Scientist: The target is S-adenosylmethionine decarboxylase from Candidatus Saccharibacteria: MQMEQVQALIFTIRQADTTRLDDLAYAEKTVHTLAELAGLHALESVSHQFSPQGVSVSLLLAESHATIHTWPESRGAYLSIATCRPLSEDTIETLRQAIADAFYTNTITIESAIL

The starting nanobody, numbered sequentially along its chain, is: EVQLVESGGGLVQPGGSLRLSCAASDYTFSTSIMGWYRQAPGKGREFVAAISRGGGTIYADSVKGRFTISRDNSKNTVYLQMNSLRAEDTAVYYCAAYNFAYYGGTYWGQGTQVTVSS

Structure prediction before any mutation:
């Protein structure tokens, strides 16, 4: 069988709430919830709280992955989703709204590629 | 605390329809993303549908074209219209509210049983 199409999405998050960006448990819960909203099934996660600040979370999904990396000092983060089932524009917009709510910002840019 | 109460479940024949409702007790409903999940016996909880504050919808592939999610913010209620029901749709259906403004995240209802059987 041919290799499935892969969609890569990157949400660049700016002007976000620094307390939320530096909260490992919160970031982990948020990425899990975003995966659920996208209809993606999480298998395992690894995460790390950096010193003096910043967190990284990586979720292994059944057919892909989702990650967030934060820089509270810059009030920013990158959240990426790779999936073998390209998401609809409605799904992507719902994810953007969820991210905006999660980090108290409307300054989010989205880049998407089908590979 | 947000309370979600599902209703509208029941026994229905294959090919039939049901409409589930989920009423929220909290004024923050209008700021939440609302969703439906289901859990069949012996299986994990499965995403069914979600609806954003602005009405954008997401469906699992298994229900697309058959189920319709909608919301009425004036009644703090989300609905799931289920048409062309199949035996595979038999499950407990749970309403979920995603409210990131509060550090609790996701709230779940108690569930309503849907059984599709001859």
């Amino acid at each position: 069988m041919q290799m499935e199409q892969v969609q890569a999405l990157i949400f660049t998050i700016r002007q976000a709430d620094t307390t939320r960006l530096d909260d490992l448990a919160y970031a982990e819960k948020t990425v899990h919830t975003l995966a659920e909203l996208a209809g993606l099934h999480a298998l395992e996660s690894v995460s790390h709280q950096f010193s003096p600040q910043g967190v990284s979370v990586s979720l292994l999904l059944a057919e892909s992955h989702a990650t967030i990396h934060t820089w509270p000092e810059s009030r920013g983060a990158y959240l990426s989703i790779a999936t073998c089932r390209p998401l609809s524009e409605d799904t992507i917009e719902t994810l953007r709204q969820a991210i905006a709510d999660a980090f108290y910002t409307n300054t989010i840019t989205i880049e998407s590629a089908i590979l | 605390e947000v309370q979600l109460v599902e209703s509208g479940g029941g026994l229905v024949q294959p090919g039939g329809s049901l409409r589930l409702s989920c009423a929220a007790s909290d004024y923050t409903f209008s700021t939440s993303i609302m969703g439906w999940y289901r859990q069949a016996p012996g299986k994990g909880r499965e995403f069914v549908a979600a609806i954003s504050r602005g009405g954008g919808t997401i469906y699992a592939d298994s229900v697309k074209g058959r189920f319709t999610i909608s919301r009425d913010n004036s009644k703090n209620t989300v609905y799931l219209q289920m048409n062309s029901l199949r035996a595979e749709d038999t499950a407990v259906y749970y309403c979920a509210a995603y409210n990131f403004a509060y550090y609790g995240g996701t709230y779940w209802g108690q569930g309503t049983q849907v059984t599709v059987s001859s």

Colleague: All structures and binding outcomes here are computed predictions, not measurements.

Scientist: The first candidate changes the binder's isoleucine 33 to valine in CDR1, with phenylalanine 100 to tyrosine and tyrosine 103 to phenylalanine in CDR3. How does it fare?

Colleague: It comes out behind in the prediction, so the starting design remains the current lead. There, Ile33 rests against target Leu37, Thr94 and Ala98, Phe100 lies among target Thr30, Thr33, Ala98, Asp101 and Ala102, and Tyr103 hydrogen-bonds to target Asp23. Phenylalanine lacks tyrosine's hydrogen-bonding hydroxyl, but the candidate has no reliable pose, and no single replacement can be blamed.

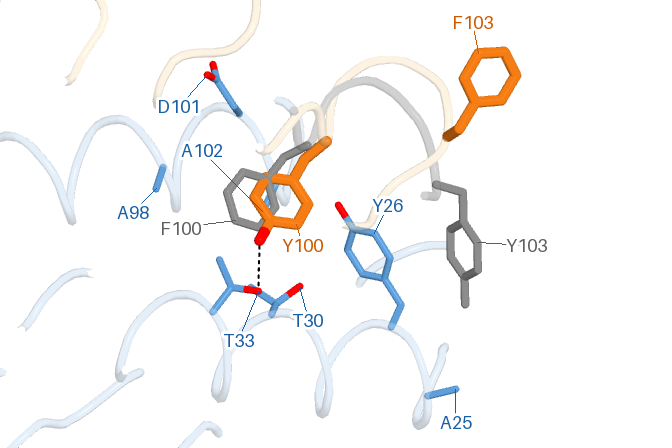
Phenylalanine 100 to tyrosine and tyrosine 103 to phenylalanine, old side chains gray and new orange, with target residues including Tyr26, Thr30 and Ala102 in blue. Dashes in these pictures mark polar contacts in a single prediction; the text goes by what most predictions agree on, which may be fewer bonds.

Scientist: What about phenylalanine 100 to aspartate alone?

Colleague: That is expected to reduce affinity. The binder's placement becomes uncertain, plausibly because a short, charged side chain suits the ring's largely nonpolar site poorly, especially beside target Asp101.

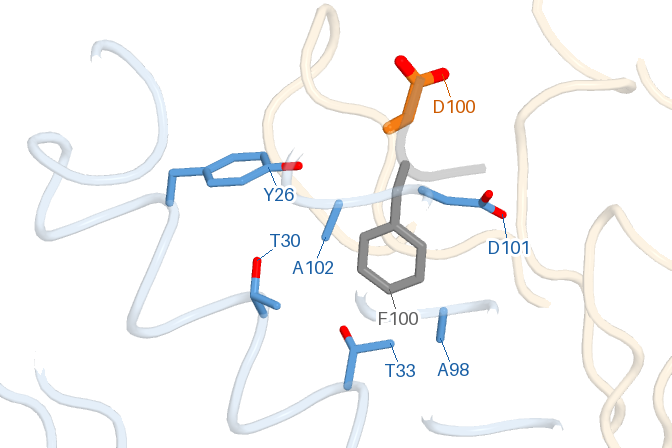
Phenylalanine 100 to aspartate, near target Thr33, Ala98 and Asp101.

Scientist: And glycine 104 to valine, in CDR3?

Colleague: It comes out ahead in the prediction and becomes the current lead. Glycine offers a backbone hydrogen bond to target Lys29, whereas valine fits against target Tyr26, Lys29 and Thr30, probably covering more of that helix. Elsewhere, binder Phe100 gains contact with target Leu34 and loses a backbone hydrogen bond to target Arg20, while binder Thr106 gains a hydrogen bond to target Glu36.

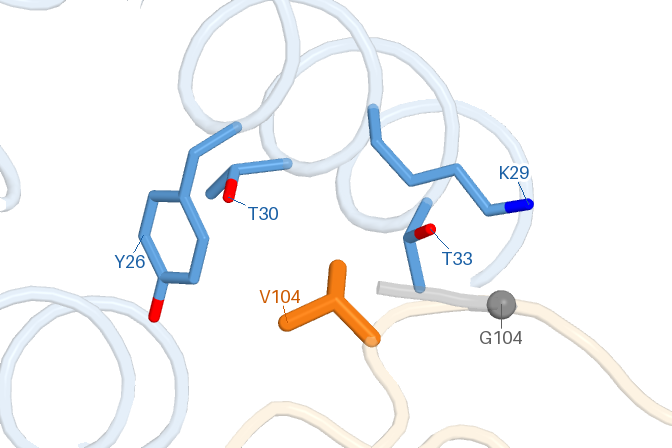
Glycine 104 to valine, with the old binder laid onto the new pose beside target Tyr26, Lys29 and Thr30.

Scientist: What does tyrosine 98 to valine do in the same loop?

Colleague: Predicted affinity is about unchanged, and the current lead keeps tyrosine. Its ring lies against target Thr33, Glu36 and Leu37, while valine only grazes Thr33. Those ring contacts appear dispensable.

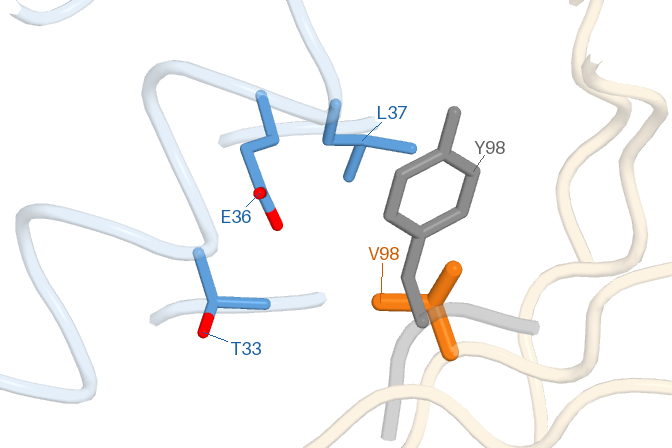
Tyrosine 98 to valine, facing target Thr33, Glu36 and Leu37.

Scientist: Suppose we combine isoleucine 58 to proline in CDR2 with tyrosine 98 to aspartate and asparagine 99 to aspartate in CDR3.

Colleague: That candidate falls far behind in the prediction, with no dependable pose. In the current lead, Ile58 covers target Thr91 and Thr94, Tyr98 adjoins target Glu36, and Asn99 has no consistent partner. Proline could distort the backbone, and the added acids could repel Glu36, but these effects cannot be separated.

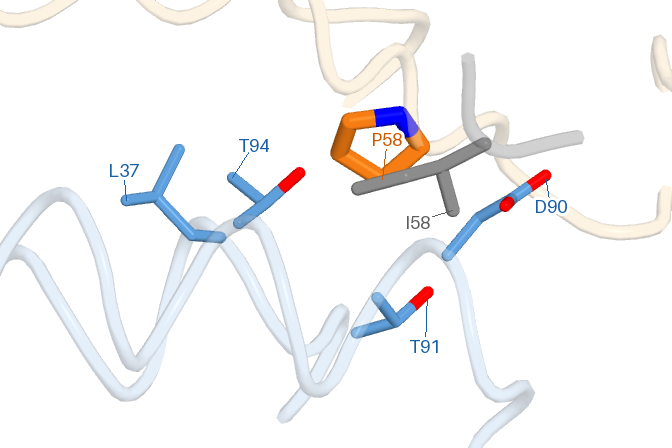
Isoleucine 58 to proline, near target Thr91 and Thr94.

Scientist: How about serine 52 to glycine in CDR2, with phenylalanine 100 to leucine and threonine 106 to phenylalanine in CDR3?

Colleague: Together they are expected to reduce affinity greatly, and the complex is uncertain. Ser52 only brushes target Thr94 and Gln97, but Phe100 nestles among target Thr33, Leu34, Leu37, Ala98 and Ala102. Leucine may fill that space less well, and Phe106 lacks a hydroxyl for bonding to target Glu36.

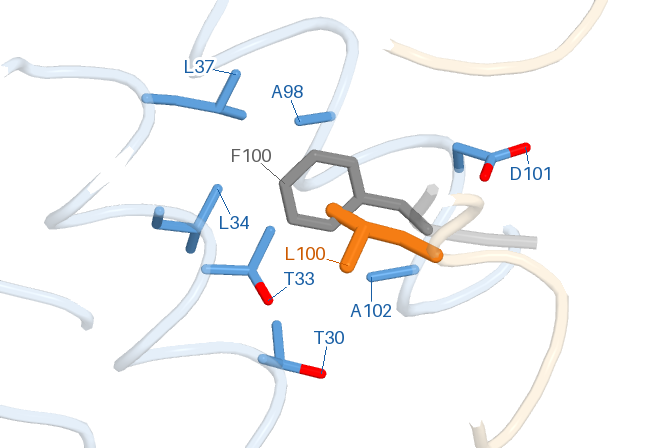
Phenylalanine 100 to leucine, among target Leu34, Leu37, Ala98 and Ala102.

Scientist: And serine 52 to alanine, with valine 104 to leucine and glycine 105 to tyrosine in CDR3?

Colleague: The prediction puts this far behind and cannot place the binder convincingly. Ser52 makes little contact, Val104 already fits the target helix, and Gly105 skims target Lys29 and Thr33. Two larger neighbors might crowd that helix, though this is only an inference.

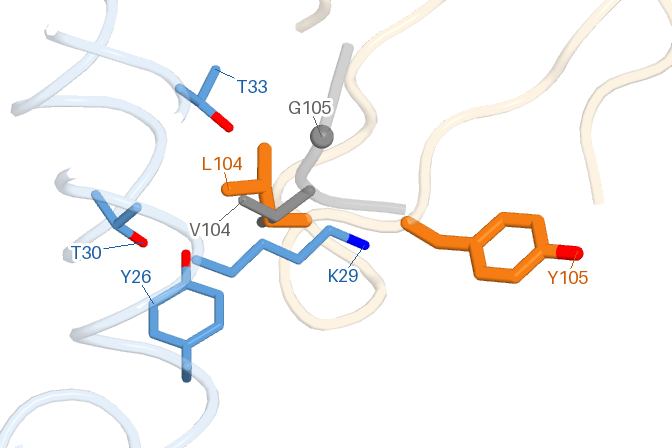
Valine 104 to leucine and glycine 105 to tyrosine, beside target Tyr26, Lys29 and Thr33.

Scientist: What happens with isoleucine 33 to arginine, phenylalanine 100 to valine and glycine 105 to histidine?

Colleague: A large reduction in affinity is expected, and no trustworthy pose emerges. Binder Ile33 and Phe100 both meet target Leu37 in the current lead. Adding charge and removing the ring could each spoil that hydrophobic patch, while histidine adds bulk near the helix.

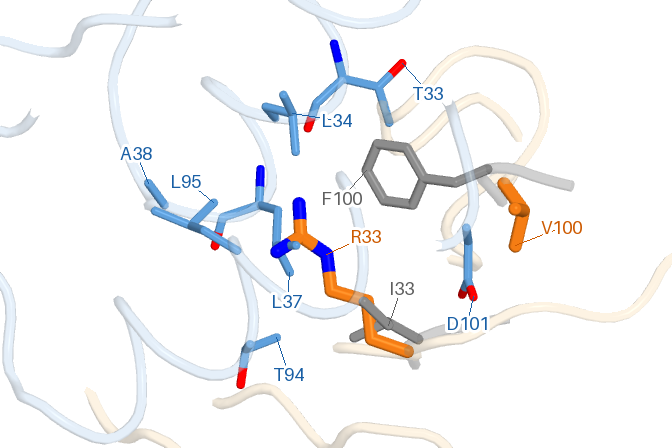
Phenylalanine 100 to valine and isoleucine 33 to arginine, with the candidate laid onto the earlier pose near target Leu34, Leu37 and Thr94.

Scientist: What about glycine 105 to glutamate by itself?

Colleague: It comes out behind in the prediction. Glycine lies close to target Lys29, so an acid might seem a natural partner, but there is no reliable pose to support a salt bridge.

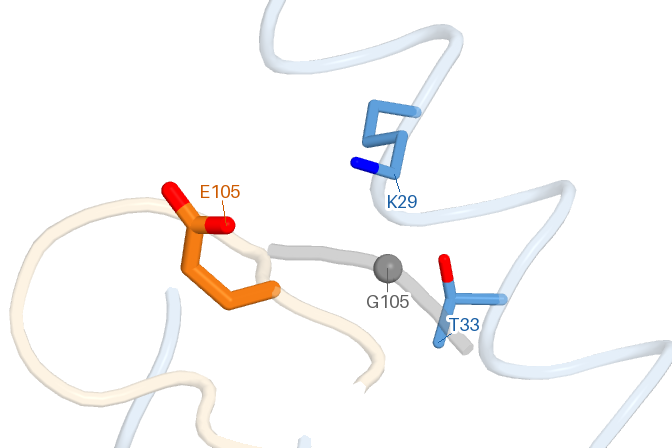
Glycine 105 to glutamate, near target Lys29 and Thr33.

Scientist: And the shorter acid, glycine 105 to aspartate?

Colleague: This too is expected to reduce affinity, again with uncertain placement. In this version of the loop, glycine's small size or backbone freedom may matter more than a charge near target Lys29.

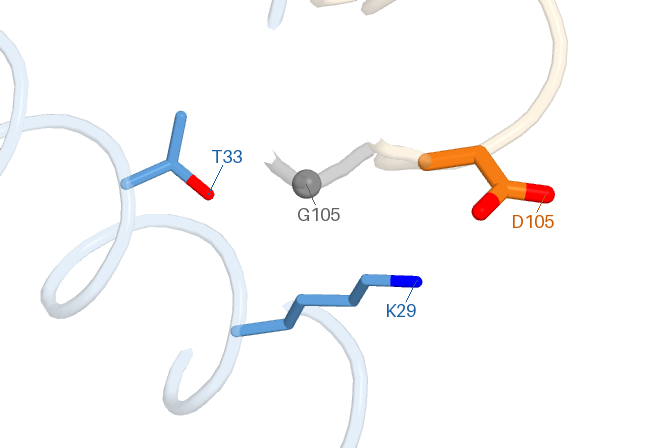
Glycine 105 to aspartate, near target Lys29 and Thr33.

Scientist: In CDR2, how does arginine 53 to serine fare?

Colleague: It finishes behind the current lead in the prediction. Arginine forms a salt bridge with target Asp101, while serine scarcely reaches target Gln97. Losing the long, positive side chain that pairs with the acid is the likely cost, and Arg53 stays.

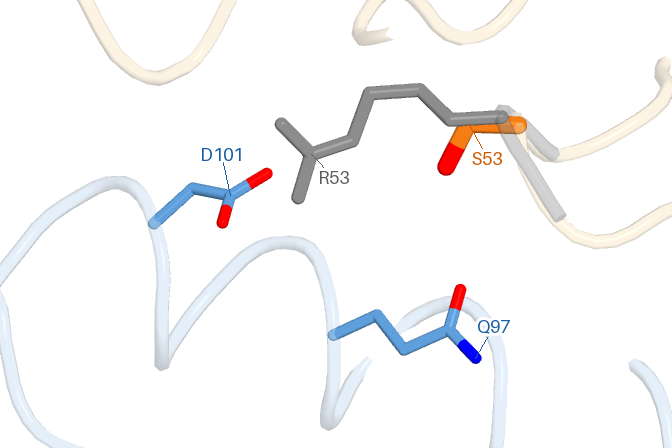
Arginine 53 to serine, with target Gln97 and Asp101.

Scientist: Take isoleucine 33 to threonine, isoleucine 58 to phenylalanine and glycine 105 to threonine together.

Colleague: They are expected to reduce affinity sharply. The candidate puts a polar group where Ile33 meets target Leu37, a ring where Ile58 meets target Thr91 and Thr94, and a branched residue in place of flexible glycine. Without a dependable structure, the cause remains open.

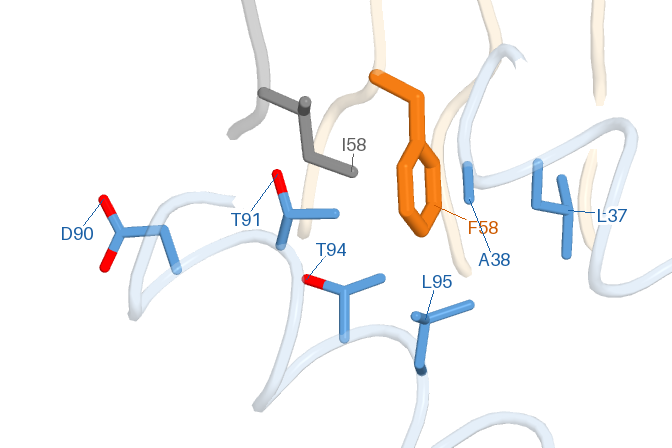
Isoleucine 58 to phenylalanine, near target Thr91, Thr94 and Leu95.

Scientist: What does glycine 56 to threonine do in CDR2?

Colleague: It comes out far ahead in the prediction, and Thr56 joins Val104 in the current lead. Glycine has no steady partner, whereas threonine rests against target Asp90, apparently extending the interface along that helix. Binder Phe100 also gains a hydrogen bond to target Ala102, backbone to backbone, while binder Tyr98 loses contact with target Thr33, so some benefit may come from a shift in fit.

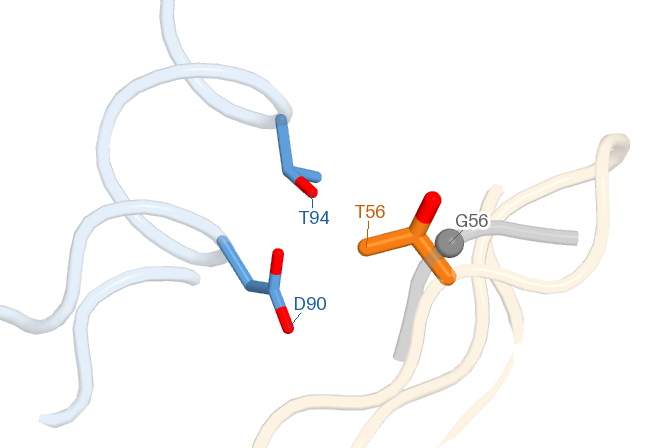
Glycine 56 to threonine, beside target Asp90 and Thr94.

Scientist: And glycine 105 to asparagine?

Colleague: That lands far behind in the prediction. Glycine lightly touches target Lys29 and Thr33, and asparagine only brushes Lys29. The backbone bond between binder Phe100 and target Ala102 disappears, while binder Tyr102 gains a backbone hydrogen bond to target Arg20. The loop seems to shift, but the contacts hardly explain so large a drop.

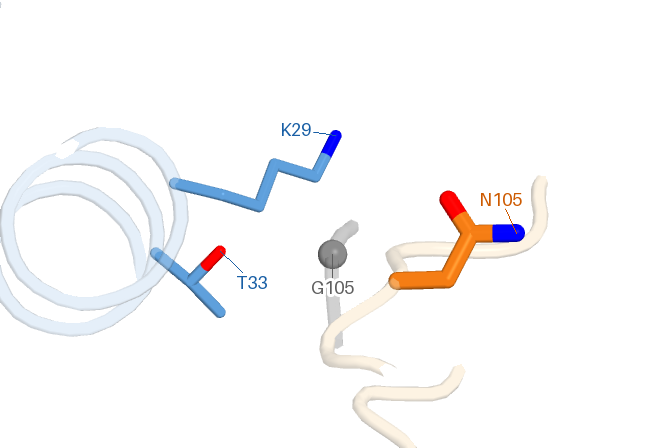
Glycine 105 to asparagine, near target Lys29 and Thr33.

Scientist: What about valine 104 to proline?

Colleague: The replacement is expected to reduce affinity, so the current lead stands. Proline keeps contact with target Tyr26 and Lys29 but loses Thr30, and the backbone bond from binder Phe100 to target Ala102 goes. Those losses may outweigh the gains: binder Tyr98 touches target Thr33 again, and binder Phe100 and Gly105 form backbone hydrogen bonds to target Tyr26 and Thr33, respectively.

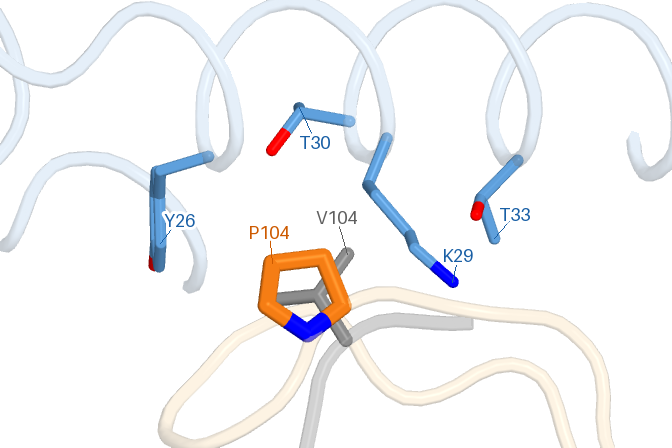
Valine 104 to proline, facing target Tyr26, Lys29 and Thr30.

Scientist: How does isoleucine 58 to serine compare?

Colleague: It comes out far behind in the prediction. Isoleucine spans target Thr91 and Thr94, while serine reaches only Thr91, although binder Ile33 picks up Thr94. This suggests that the threonines' methyl groups favor a substantial nonpolar partner at binder position 58.

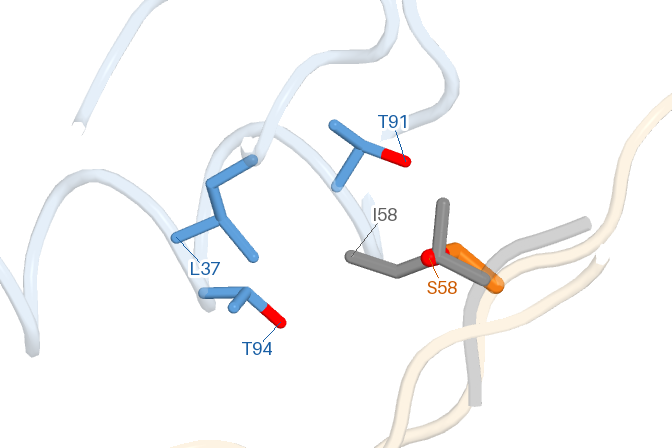
Isoleucine 58 to serine, near target Leu37, Thr91 and Thr94.

Scientist: And tyrosine 98 to isoleucine, valine 104 to proline and glycine 105 to asparagine together?

Colleague: The combination is expected to enhance affinity, and all three enter the current lead. Ile98 keeps tyrosine's contact with target Leu37 but not Glu36. Pro104 covers target Tyr26, Lys29 and Thr30, as valine does, and Asn105 lies against Lys29 and hydrogen-bonds to it, where glycine only skims it. Binder Tyr103 gains contact with target Tyr26 and Lys29, though binder Phe100 loses its backbone bond to target Ala102. Proline and asparagine each fall behind alone, so the replacements seem to depend on one another, perhaps through loop shape. None can take the credit individually.

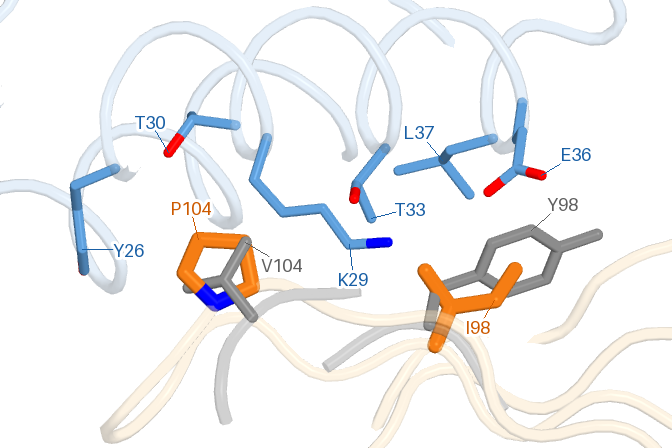
Valine 104 to proline and tyrosine 98 to isoleucine, along target Tyr26, Lys29, Thr30 and Leu37.

Scientist: Which design is best overall?

Colleague: That one, which comes out far ahead of the start in the prediction and has a confidently modelled interface. It carries glycine 56 to threonine, tyrosine 98 to isoleucine, glycine 104 to proline and glycine 105 to asparagine: EVQLVESGGGLVQPGGSLRLSCAASDYTFSTSIMGWYRQAPGKGREFVAAISRGGTTIYADSVKGRFTISRDNSKNTVYLQMNSLRAEDTAVYYCAAINFAYYPNTYWGQGTQVTVSS

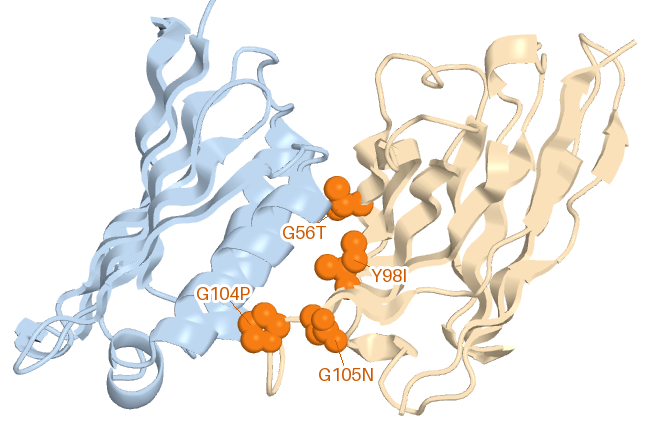
The whole final complex, target pale blue and binder pale orange, with side chains that differ from the start as orange spheres.

Scientist: What does this target want from a binder?

Colleague: The predictions favor nonpolar coverage of two helical stretches, with polar contacts around it. At the center, binder Phe100 sits among target Thr33, Leu34, Leu37, Ala98 and Ala102, with binder Ile33 and Ile98 also meeting Leu37. Position 98 needs no ring. Every candidate replacing Phe100 falls behind, although only aspartate is tested alone.

In CDR2, they favor positive Arg53 opposite target Asp101, Thr56 against target Asp90, and aliphatic Ile58 across target Thr91 and Thr94. In CDR3, they favor a compact nonpolar residue at 104: valine beside Gly105, or proline together with Ile98 and Asn105. Binder Thr106 hydrogen-bonds to target Glu36. In the framework, Tyr37 bonds to that glutamate's backbone and Phe47 rests on target Gly39, though neither position is varied.

The predictions argue against an acid at binder position 100 or 105, serine at 53 or 58, and changing Gly105 in isolation. They also favor judging neighboring loop replacements together, since one that falls behind alone can belong to a combination that comes out ahead.